# Designing a minibinder for a TIGR03089 family protein

This site on a TIGR03089 family protein poses a problem of mixed chemistry. A strand offers backbone hydrogen-bonding groups, while nearby helices and loops set hydrophobic side chains among polar and charged ones. A binder has to cover the oily surface without leaving buried polar groups short of partners.

Target sequence: MTTPDTTATGLLARLTALGGRPALTWYGDDGERIELSGAVVDNWVAKTVNLLVEEFDTEPGSDVVVDLPVGWRQVVWALAAARCGADVALLDPAADSPDHADADVVVSSRPDAWTGTDQLVAVALPALARRFEGELPPGAVDAAGAVMTYGDAIVVDPAAGAGTPLTALAGGEPVPTTDADAGRVLVRGTGAVAEVLAQVLAVWAAGGSVVLTSAATAQALDGDPERLERLVATEQITRA

Starting minibinder, 71 residues: SNYEDFSAEEAIDRILEILDKDDYDIEDYEEILDLLEPLVKKGKPISPIPYNDPNARKYHKEYMERVKAQL

Modelled complex:
């Protein structure tokens, strides 16, 4: 029996229900650890929706490119674009930017790769970044400052509450859920960004919590069983 | 204002003091980010919680208290 599609709106409601409990624990490079509760993820997504609507008129039928690596920022931007009802394209880090130059909005951690794009959001990846550190193309929106100017309640709901189906974010493939997904699940950030996101969405759809790693951290864990065992114990992971 | 010499406990105590201010503003939030930055680089648990929401202050406080209890 296939699992019914869940929308971005429905998923965010599940995250809100977690409240202060962890939704996403991100392990970046060099020991970086970031944790977001369900309520905090929803808060970031709501601010980001308001930015997309107010600055870019994002709505159902908009084409939004998310050119961000695996990480908590990529998850927030993908969900926010989906919450607007947009058609979301998730680009892997090596993808050619010109294939999507006519998108309605480009959200990128490498804004200088997007020559000729008028509708560009530059995203600084460090968790506490207050501004994008590199050169910004003229007219680019600096997400680090701009998102914070928006409220945490959606002001104009462009999708009338429907949102984009999660299967569209996961590359059109349903992601099966099991009771084991309802725990605290390690998701390795290796492979295609859409496939990694699909695993995150499956865990959240089941009511679970995600421990997500960068590709480099995943590789380090695979080569160091003692470190993996310590992570499992420390983070109370129920499925590695 | 060099917070790199603070222990995790000192940084968290200062953050909790800031979060209790009656006149909490964006400069206070930026000081919290300055306090958190060395902790992130050392792999300490942090949460990137937004500023301009009363619920965000509650989330900050709850999270910092939990982190302190685990030190």
């Amino acid at each position: 029996m296939t699992t019914p599609d869940t929308t971005a709106t429905g998923l965010l409601a599940r995250l809100t229900a977690l409240g202060g409990r962890p939704a996403l624990t991100w392990y970046g490079d060099d020991g970086e650890r970031i944790e977001l509760s369900g309520a905090v993820v929803d808060n970031w997504v709501a601010k980001t929706v308001n930015l997309l609507v107010e600055e870019f008129d994002t709505e159902p039928g908009s084409d939004v490119v998310v050119d961000l690596p695996v990480g908590w920022r990529q998850v927030v931007w993908a969900l926010a674009a989906a919450r607007c009802g947009a058609d979301v394209a998730l680009l892997d880090p090596a993808a050619d930017s010109p294939d999507h130059a006519d998108a309605d909005v480009v959200v990128s951690s490498r804004p200088d790769a997007w020559t000729g794009t008028d509708q560009l959001v530059a995203v600084a990846l460090p968790a506490l970044a207050r501004r994008f550190e590199g050169e910004l193309p003229p007219g680019a929106v600096d997400a680090a400052g701009a998102v914070m100017t928006y409220g945490d309640a959606i002001v104009v709901d462009p999708a009338a509450g429907a949102g984009t189906p999660l299967t569209a974010l996961a590359g059109g493939e349903p992601v099966p859920t099991t009771d084991a997904d309802a725990g605290r699940v390690l998701v390795r950030g290796t492979g295609a960004v859409a496939e990694v996101l699909a695993q995150v969405l499956a865990v959240w759809a089941a009511g679970g919590s995600v421990v997500l790693t960068s590709a480099a951290t995943a590789q380090a864990l695979d080569g160091d069983p003692e470190r993996l065992e310590r992570l499992v114990a420390t983070e109370q992971i129920t499925r590695a | 204002s060099n917070y790199e010499d603070f222990s995790a406990e000192e940084a968290i105590d200062r953050i909790l003091e800031i979060l209790d201010k009656d006149d909490y503003d964006i400069e206070d939030y930026e000081e919290i980010l300055d306090l958190l930055e060395p902790l992130v680089k050392k792999g300490k648990p942090i949460s990137p919680i937004p500023y301009n929401d009363p619920n965000a202050r509650k989330y900050h406080k709850e999270y910092m208290e939990r982190v302190k209890a685990q030190l």

All structures and binding effects described here come from computational prediction, not from experiment. Each variant is built on the baseline, meaning the best design so far, and compared with it. Residues belong to the binder unless marked as the target's.

## 1. P48V

Q: Is P48V a neutral change for binding?

A: Yes, it is predicted to be about neutral, so the baseline stays. In the binder's central loop, P48 rests against target I34, L36 and W72, and its backbone hydrogen-bonds to target W44. Valine keeps that bond and most of the packing, trading target L36 for W44. Either compact nonpolar residue seems to fit.

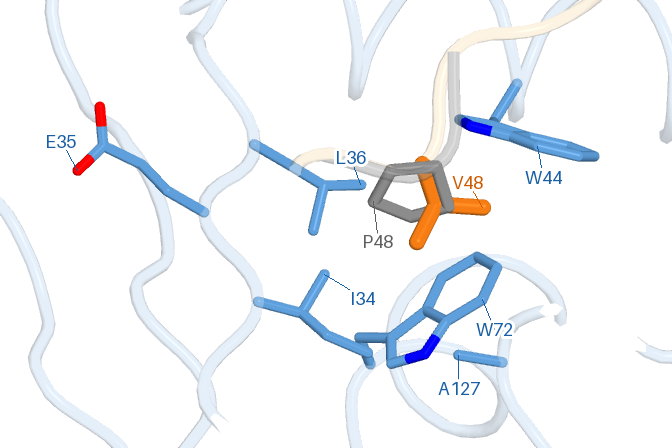
P48V, with the old side chain in gray, the new one in orange, and target residues including I34, L36, W44 and W72 in blue. Here and below, any dashes link polar atoms that lie close in one sampled model; the text counts only contacts that most of the models share.

## 2. R14K

Q: Is binding impaired by R14K?

A: No, predicted binding is preserved, and the baseline stands. Position 14 lies in helix 1, where neither positively charged side chain makes lasting contact with the target.

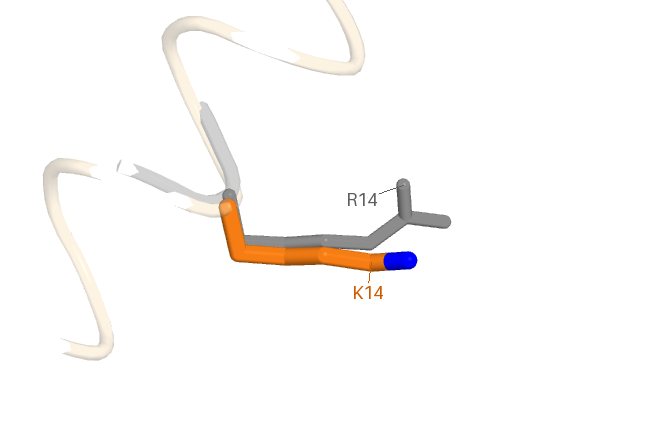
R14K, with no target residue close enough to draw.

## 3. V40K

Q: What is the effect of V40K on binding?

A: Modelled binding is essentially unaltered, and valine stays. The binder's V40, in helix 2, leans on target L128, whereas lysine only grazes target E32. The valine's hydrophobic contact appears dispensable.

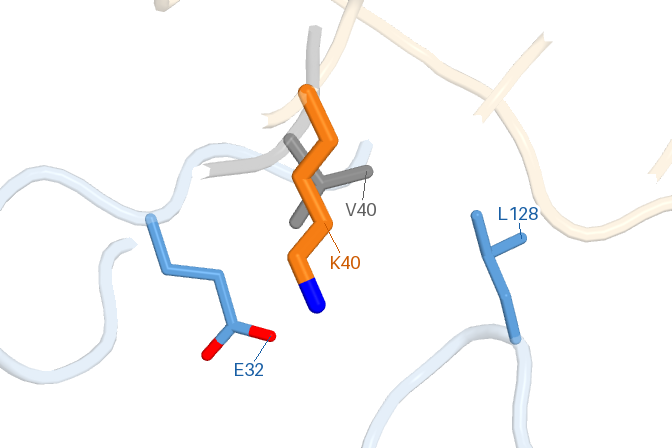
V40K beside target E32 and L128.

## 4. E37I, I49V and Y63S

Q: How does the variant with E37I, I49V and Y63S rank against the baseline?

A: Far below it in predicted binding, so all three are dropped. Position 37 in helix 2 skims target L128 either way. Loop residue I49 packs against target V40, but the shorter valine only brushes target V40 and W44. In helix 3, serine loses the contact Y63 makes with target E35. Lost packing is a plausible cause, though no single change is isolated.

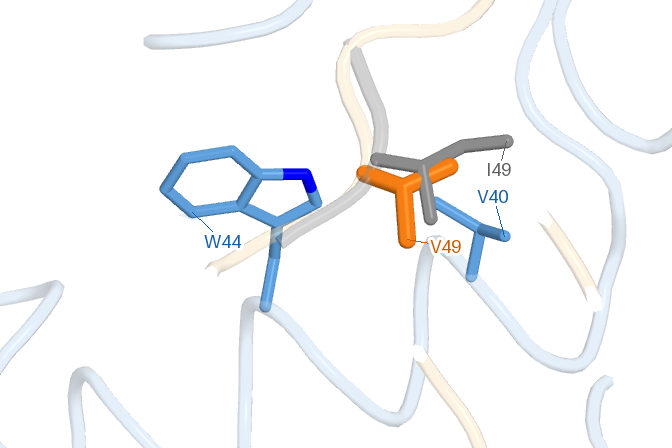
I49V with target V40 and W44.

## 5. P45Q

Q: Does P45Q compromise recognition of the target?

A: Yes, predicted recognition suffers, and proline stays. Both residues lie against target R33, and P48 even gains contact with target A127, so the contacts do not explain the loss. Proline restricts backbone rotation and may help hold this loop in shape.

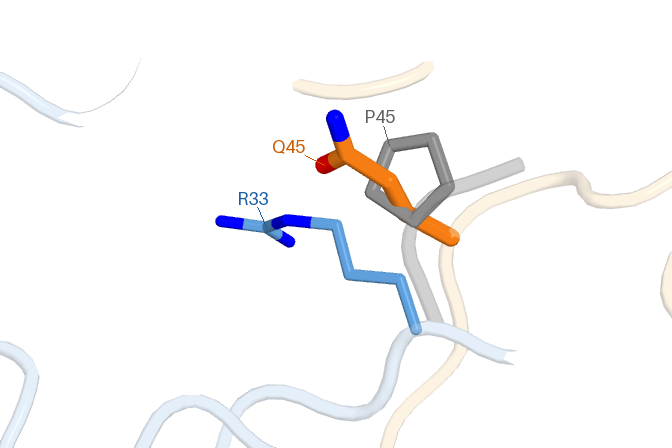
P45Q next to target R33.

## 6. Y63F

Q: Does the Y63F variant bind more tightly or more loosely than the baseline?

A: More tightly, by prediction, and it becomes the baseline. Phenylalanine lacks tyrosine's hydroxyl but still lays its ring against target E35. Elsewhere, I46 gains a backbone-to-backbone hydrogen bond with target R33, while the binder's V40 loses its packing against target L128. The gain may reflect closer pairing of the loop with the target strand.

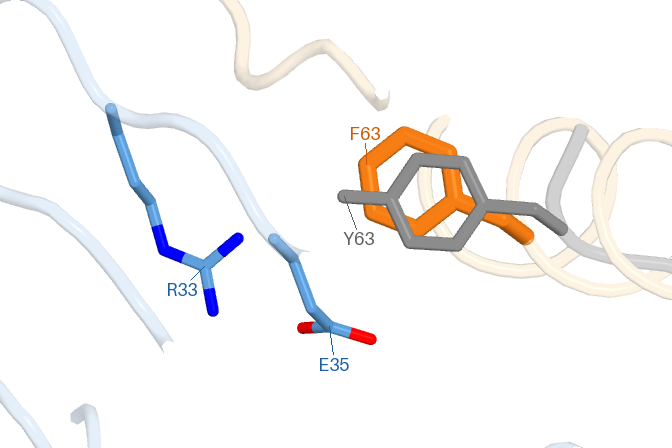
Y63F with target R33 and E35.

## 7. E37L, P48M and P50V

Q: Are E37L, P48M and P50V together neutral for binding?

A: No, they are predicted to be highly detrimental and are discarded. In the baseline, E37 hardly reaches target L128, P48 nestles among target I34, L36 and W72, and P50 meets target N43, W44 and K47. The variant cannot be placed reliably on the target, so its contacts are unknown. Replacing both prolines may loosen the loop, or methionine may be too long, but the effects cannot be separated.

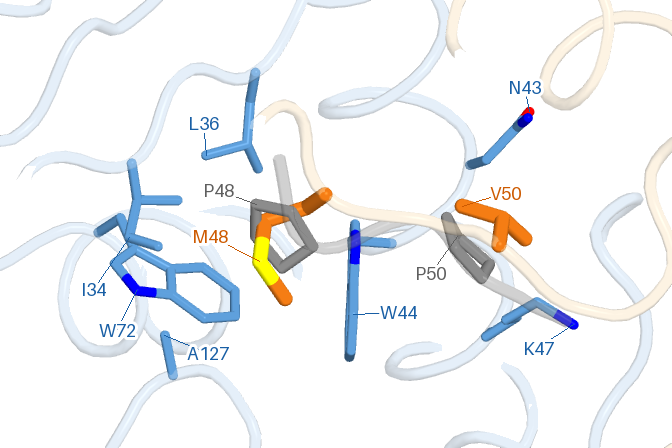
P48M and P50V among target residues including I34, L36, N43, W44, K47 and W72.

## 8. P48V

Q: With F63 in place, is binding impaired by P48V?

A: No, computed binding is preserved, and the baseline keeps proline. Valine again contacts target I34, W44 and W72 and retains the backbone hydrogen bond to target W44. The proline ring itself seems unnecessary here.

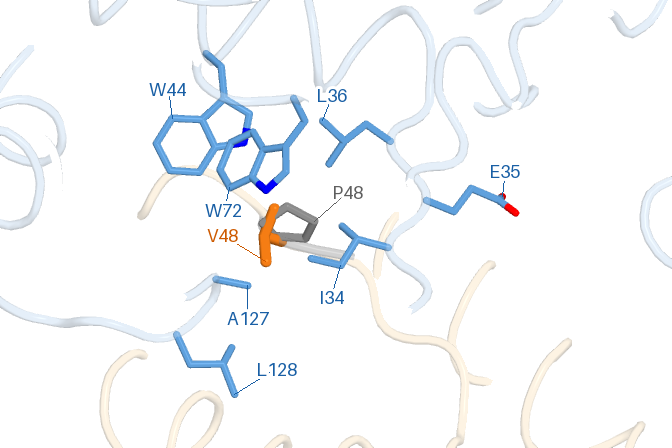
P48V with target residues including I34, L36, W44, W72 and L128.

## 9. S47R

Q: How does S47R affect binding?

A: Very unfavourably: predicted binding falls sharply, and serine stays. From the central loop, S47 hydrogen-bonds to the backbone of target E35. With arginine, no trustworthy bound arrangement emerges. A small hydroxyl can sit close to a strand, where a long, charged side chain probably cannot fit.

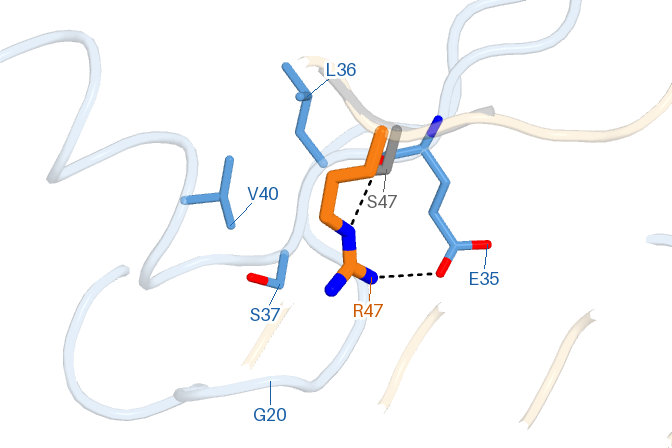
S47R near target G20, E35, L36, S37 and V40.

## 10. N55L

Q: Where does the N55L variant rank against the baseline?

A: About level in predicted binding, so the baseline is unchanged. In this design, neither asparagine nor leucine at this helix 3 position engages the target consistently.

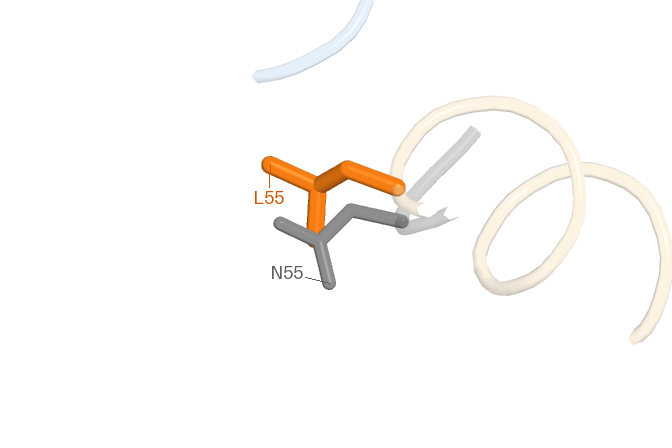
N55L, with no target residue near enough to show.

## 11. F6Y

Q: Does F6Y compromise recognition of the target?

A: No, modelled recognition is essentially unaffected, and F6 stays. The change adds a hydroxyl in the N-terminal loop, where neither ring has a steady partner on the target.

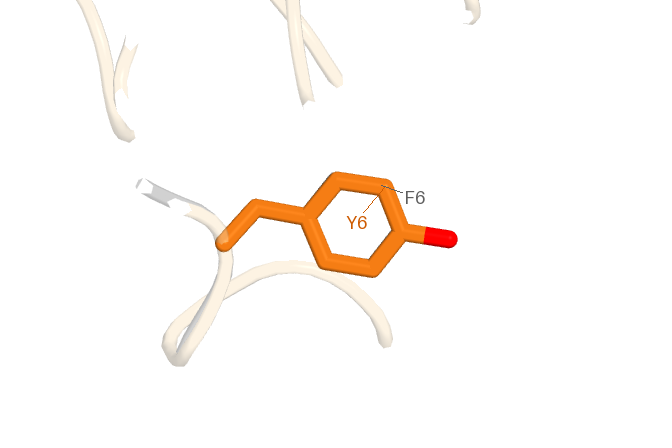
F6Y, with no target residue within drawing range.

## 12. D5N

Q: Does D5N tighten or loosen binding?

A: Neither; it is expected to bind about as well, and D5 stays. The change removes a negative charge from the N-terminal loop, with no persistent target contact before or after.

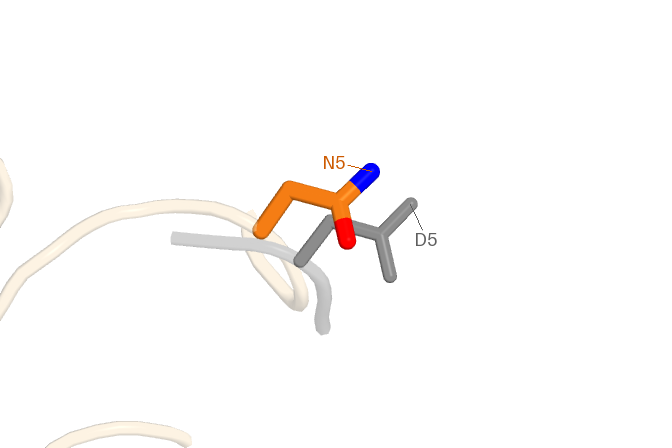
D5N, with no target residue close enough to appear.

## 13. I26F, K44L and D53P

Q: Is the combination of I26F, K44L and D53P neutral for binding?

A: No, it is predicted to be beneficial, and all three enter the baseline. In helix 2, F26 lightly touches target M148, where isoleucine has no steady contact. In the loop, L44 gives up lysine's faint contact with target R33. In helix 3, D53 hydrogen-bonds to target N43 but sits near the like charge of target D152; proline loses the bond and the charge while still packing against both.

Nearby, P50 gains contact with target M148, and the Y51 backbone replaces N52 as hydrogen-bond partner to target K47. Relief of charge repulsion is a reasonable explanation, but no change can take the credit alone.

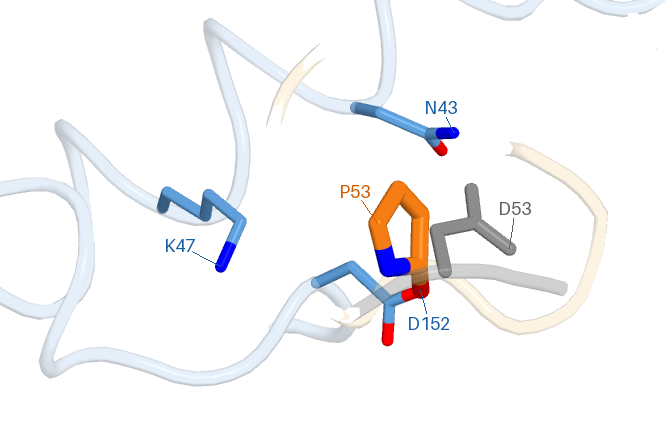
D53P with target N43, K47 and D152.

## 14. P48V

Q: Is binding impaired by P48V on this new baseline?

A: No, predicted binding holds about steady, and proline remains. Valine keeps the packing against target I34, L36 and W72 and the backbone bond to target W44. It also reaches target A127, without evident benefit.

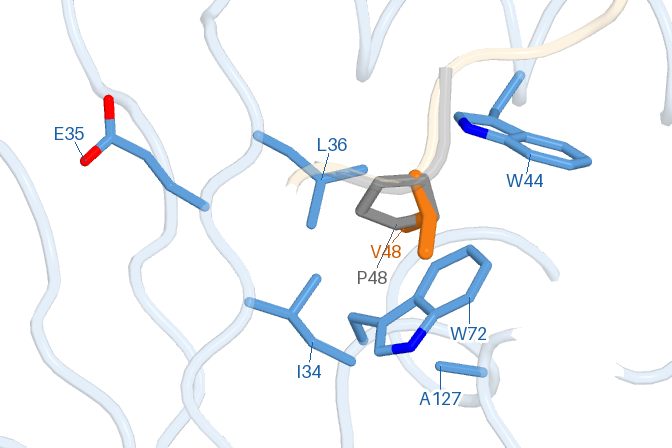
P48V among target I34, E35, L36, W44, W72 and A127.

## 15. N55L

Q: What effect does N55L have with F26, L44 and P53 present?

A: A favourable one: predicted binding improves, and L55 joins the baseline. Asparagine has no stable contact, but leucine settles against A39, V40 and N43 on the target helix, a partly nonpolar surface that suits it. F26 now packs against target M148, P50 meets target N43, and N52 hydrogen-bonds to that same residue. Meanwhile, P53 lets go of target N43 and D152, and P54 of target D152.

The same change is neutral in variant 10. The changes adopted in between may position helix 3 so that leucine can reach the target, which shows why a neutral change can be worth retesting.

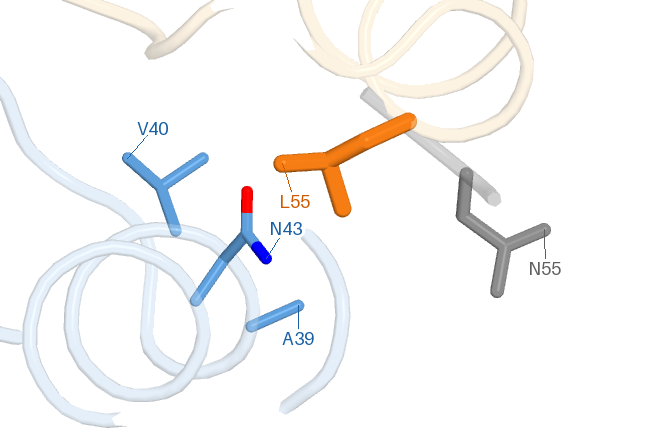
N55L with target A39, V40 and N43.

## 16. P48V

Q: With L55 in place, how does P48V rank against the baseline?

A: Roughly level in computed binding, so proline is retained. Both residues contact target I34, L36 and W72. Both also hydrogen-bond to target W44 through the backbone, an interaction that needs no particular side chain.

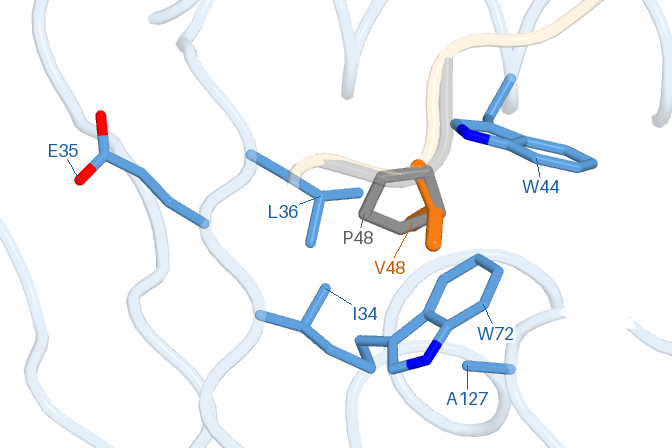
P48V beside target residues including I34, L36, W44 and W72.

## 17. L55E

Q: Does L55E compromise recognition of the target?

A: Yes, recognition is predicted to weaken, and leucine stays. Glutamate loses the packing against target A39, V40 and N43. N52 also loses its hydrogen bond and packing with target N43, and I46 its contact with target I34. A carboxylate is costly to take out of water, so it probably cannot replace leucine on this patch.

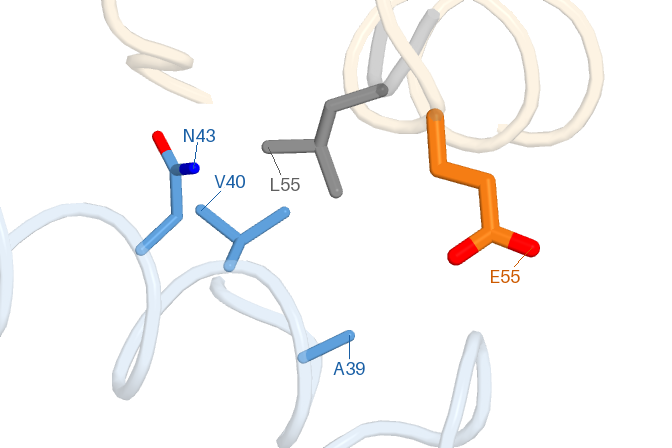
L55E with target A39, V40 and N43.

## 18. Y59E

Q: Does the Y59E variant hold the target more tightly or more loosely than the baseline?

A: Neither; predicted binding is similar, and tyrosine stays. In helix 3, Y59 covers target G19, G20 and A39. Glutamate instead hydrogen-bonds to target S37 and rests against target V40. Elsewhere, I46 loses contact with target I34, and N52 its hydrogen bond to target D152. The new interactions may offset those lost.

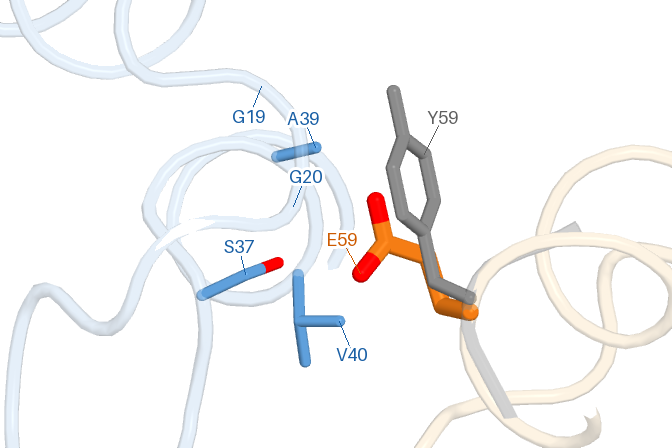
Y59E with target G19, G20, S37, A39 and V40.

## The resulting design

The best design overall is variant 15, which carries I26F, K44L, D53P, N55L and Y63F. It is predicted to bind far better than the start, with a confidently modelled interface.

Final sequence: SNYEDFSAEEAIDRILEILDKDDYDFEDYEEILDLLEPLVKKGLPISPIPYNPPLARKYHKEFMERVKAQL

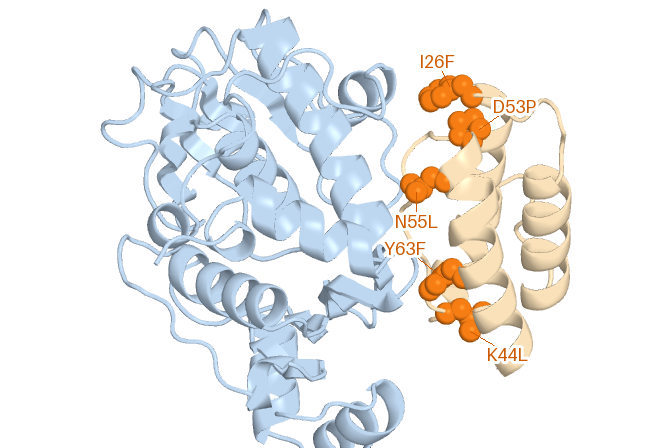
The whole final complex, with the target in pale blue, the binder in pale orange and the side chains that differ from the start as orange spheres.

## What this target wants from a binder

The predictions favour a central loop fitted closely to the target strand. The I46 backbone pairs with target R33 and E35, and the small, polar S47 bonds to the target E35 backbone. Proline is preferred to glutamine at 45, while position 48 accepts either proline or valine against target I34 and W72. I49 and P50 extend the nonpolar packing onto target V40 and W44.

In helix 3, the predictions favour phenylalanine at 63 against target E35, which also forms a salt bridge with R66. Hydrophobic leucine is favoured at 55 once F26, L44 and the uncharged P53 are present, a trio supported only as a group. Position 59 tolerates tyrosine or glutamate. Helix 2 completes the modelled interface, with aromatic F26 and Y29 on target M148, L36 on target L128, and L33 and acidic D34 at target R130.

The predictions argue against arginine at 47 and glutamate at 55. They also strongly disfavour the combined changes that shrink positions 49 and 63 or replace both P48 and P50, each of which alters E37 too. Conservative changes away from the interface, at 5, 6 and 14, bring no predicted gain.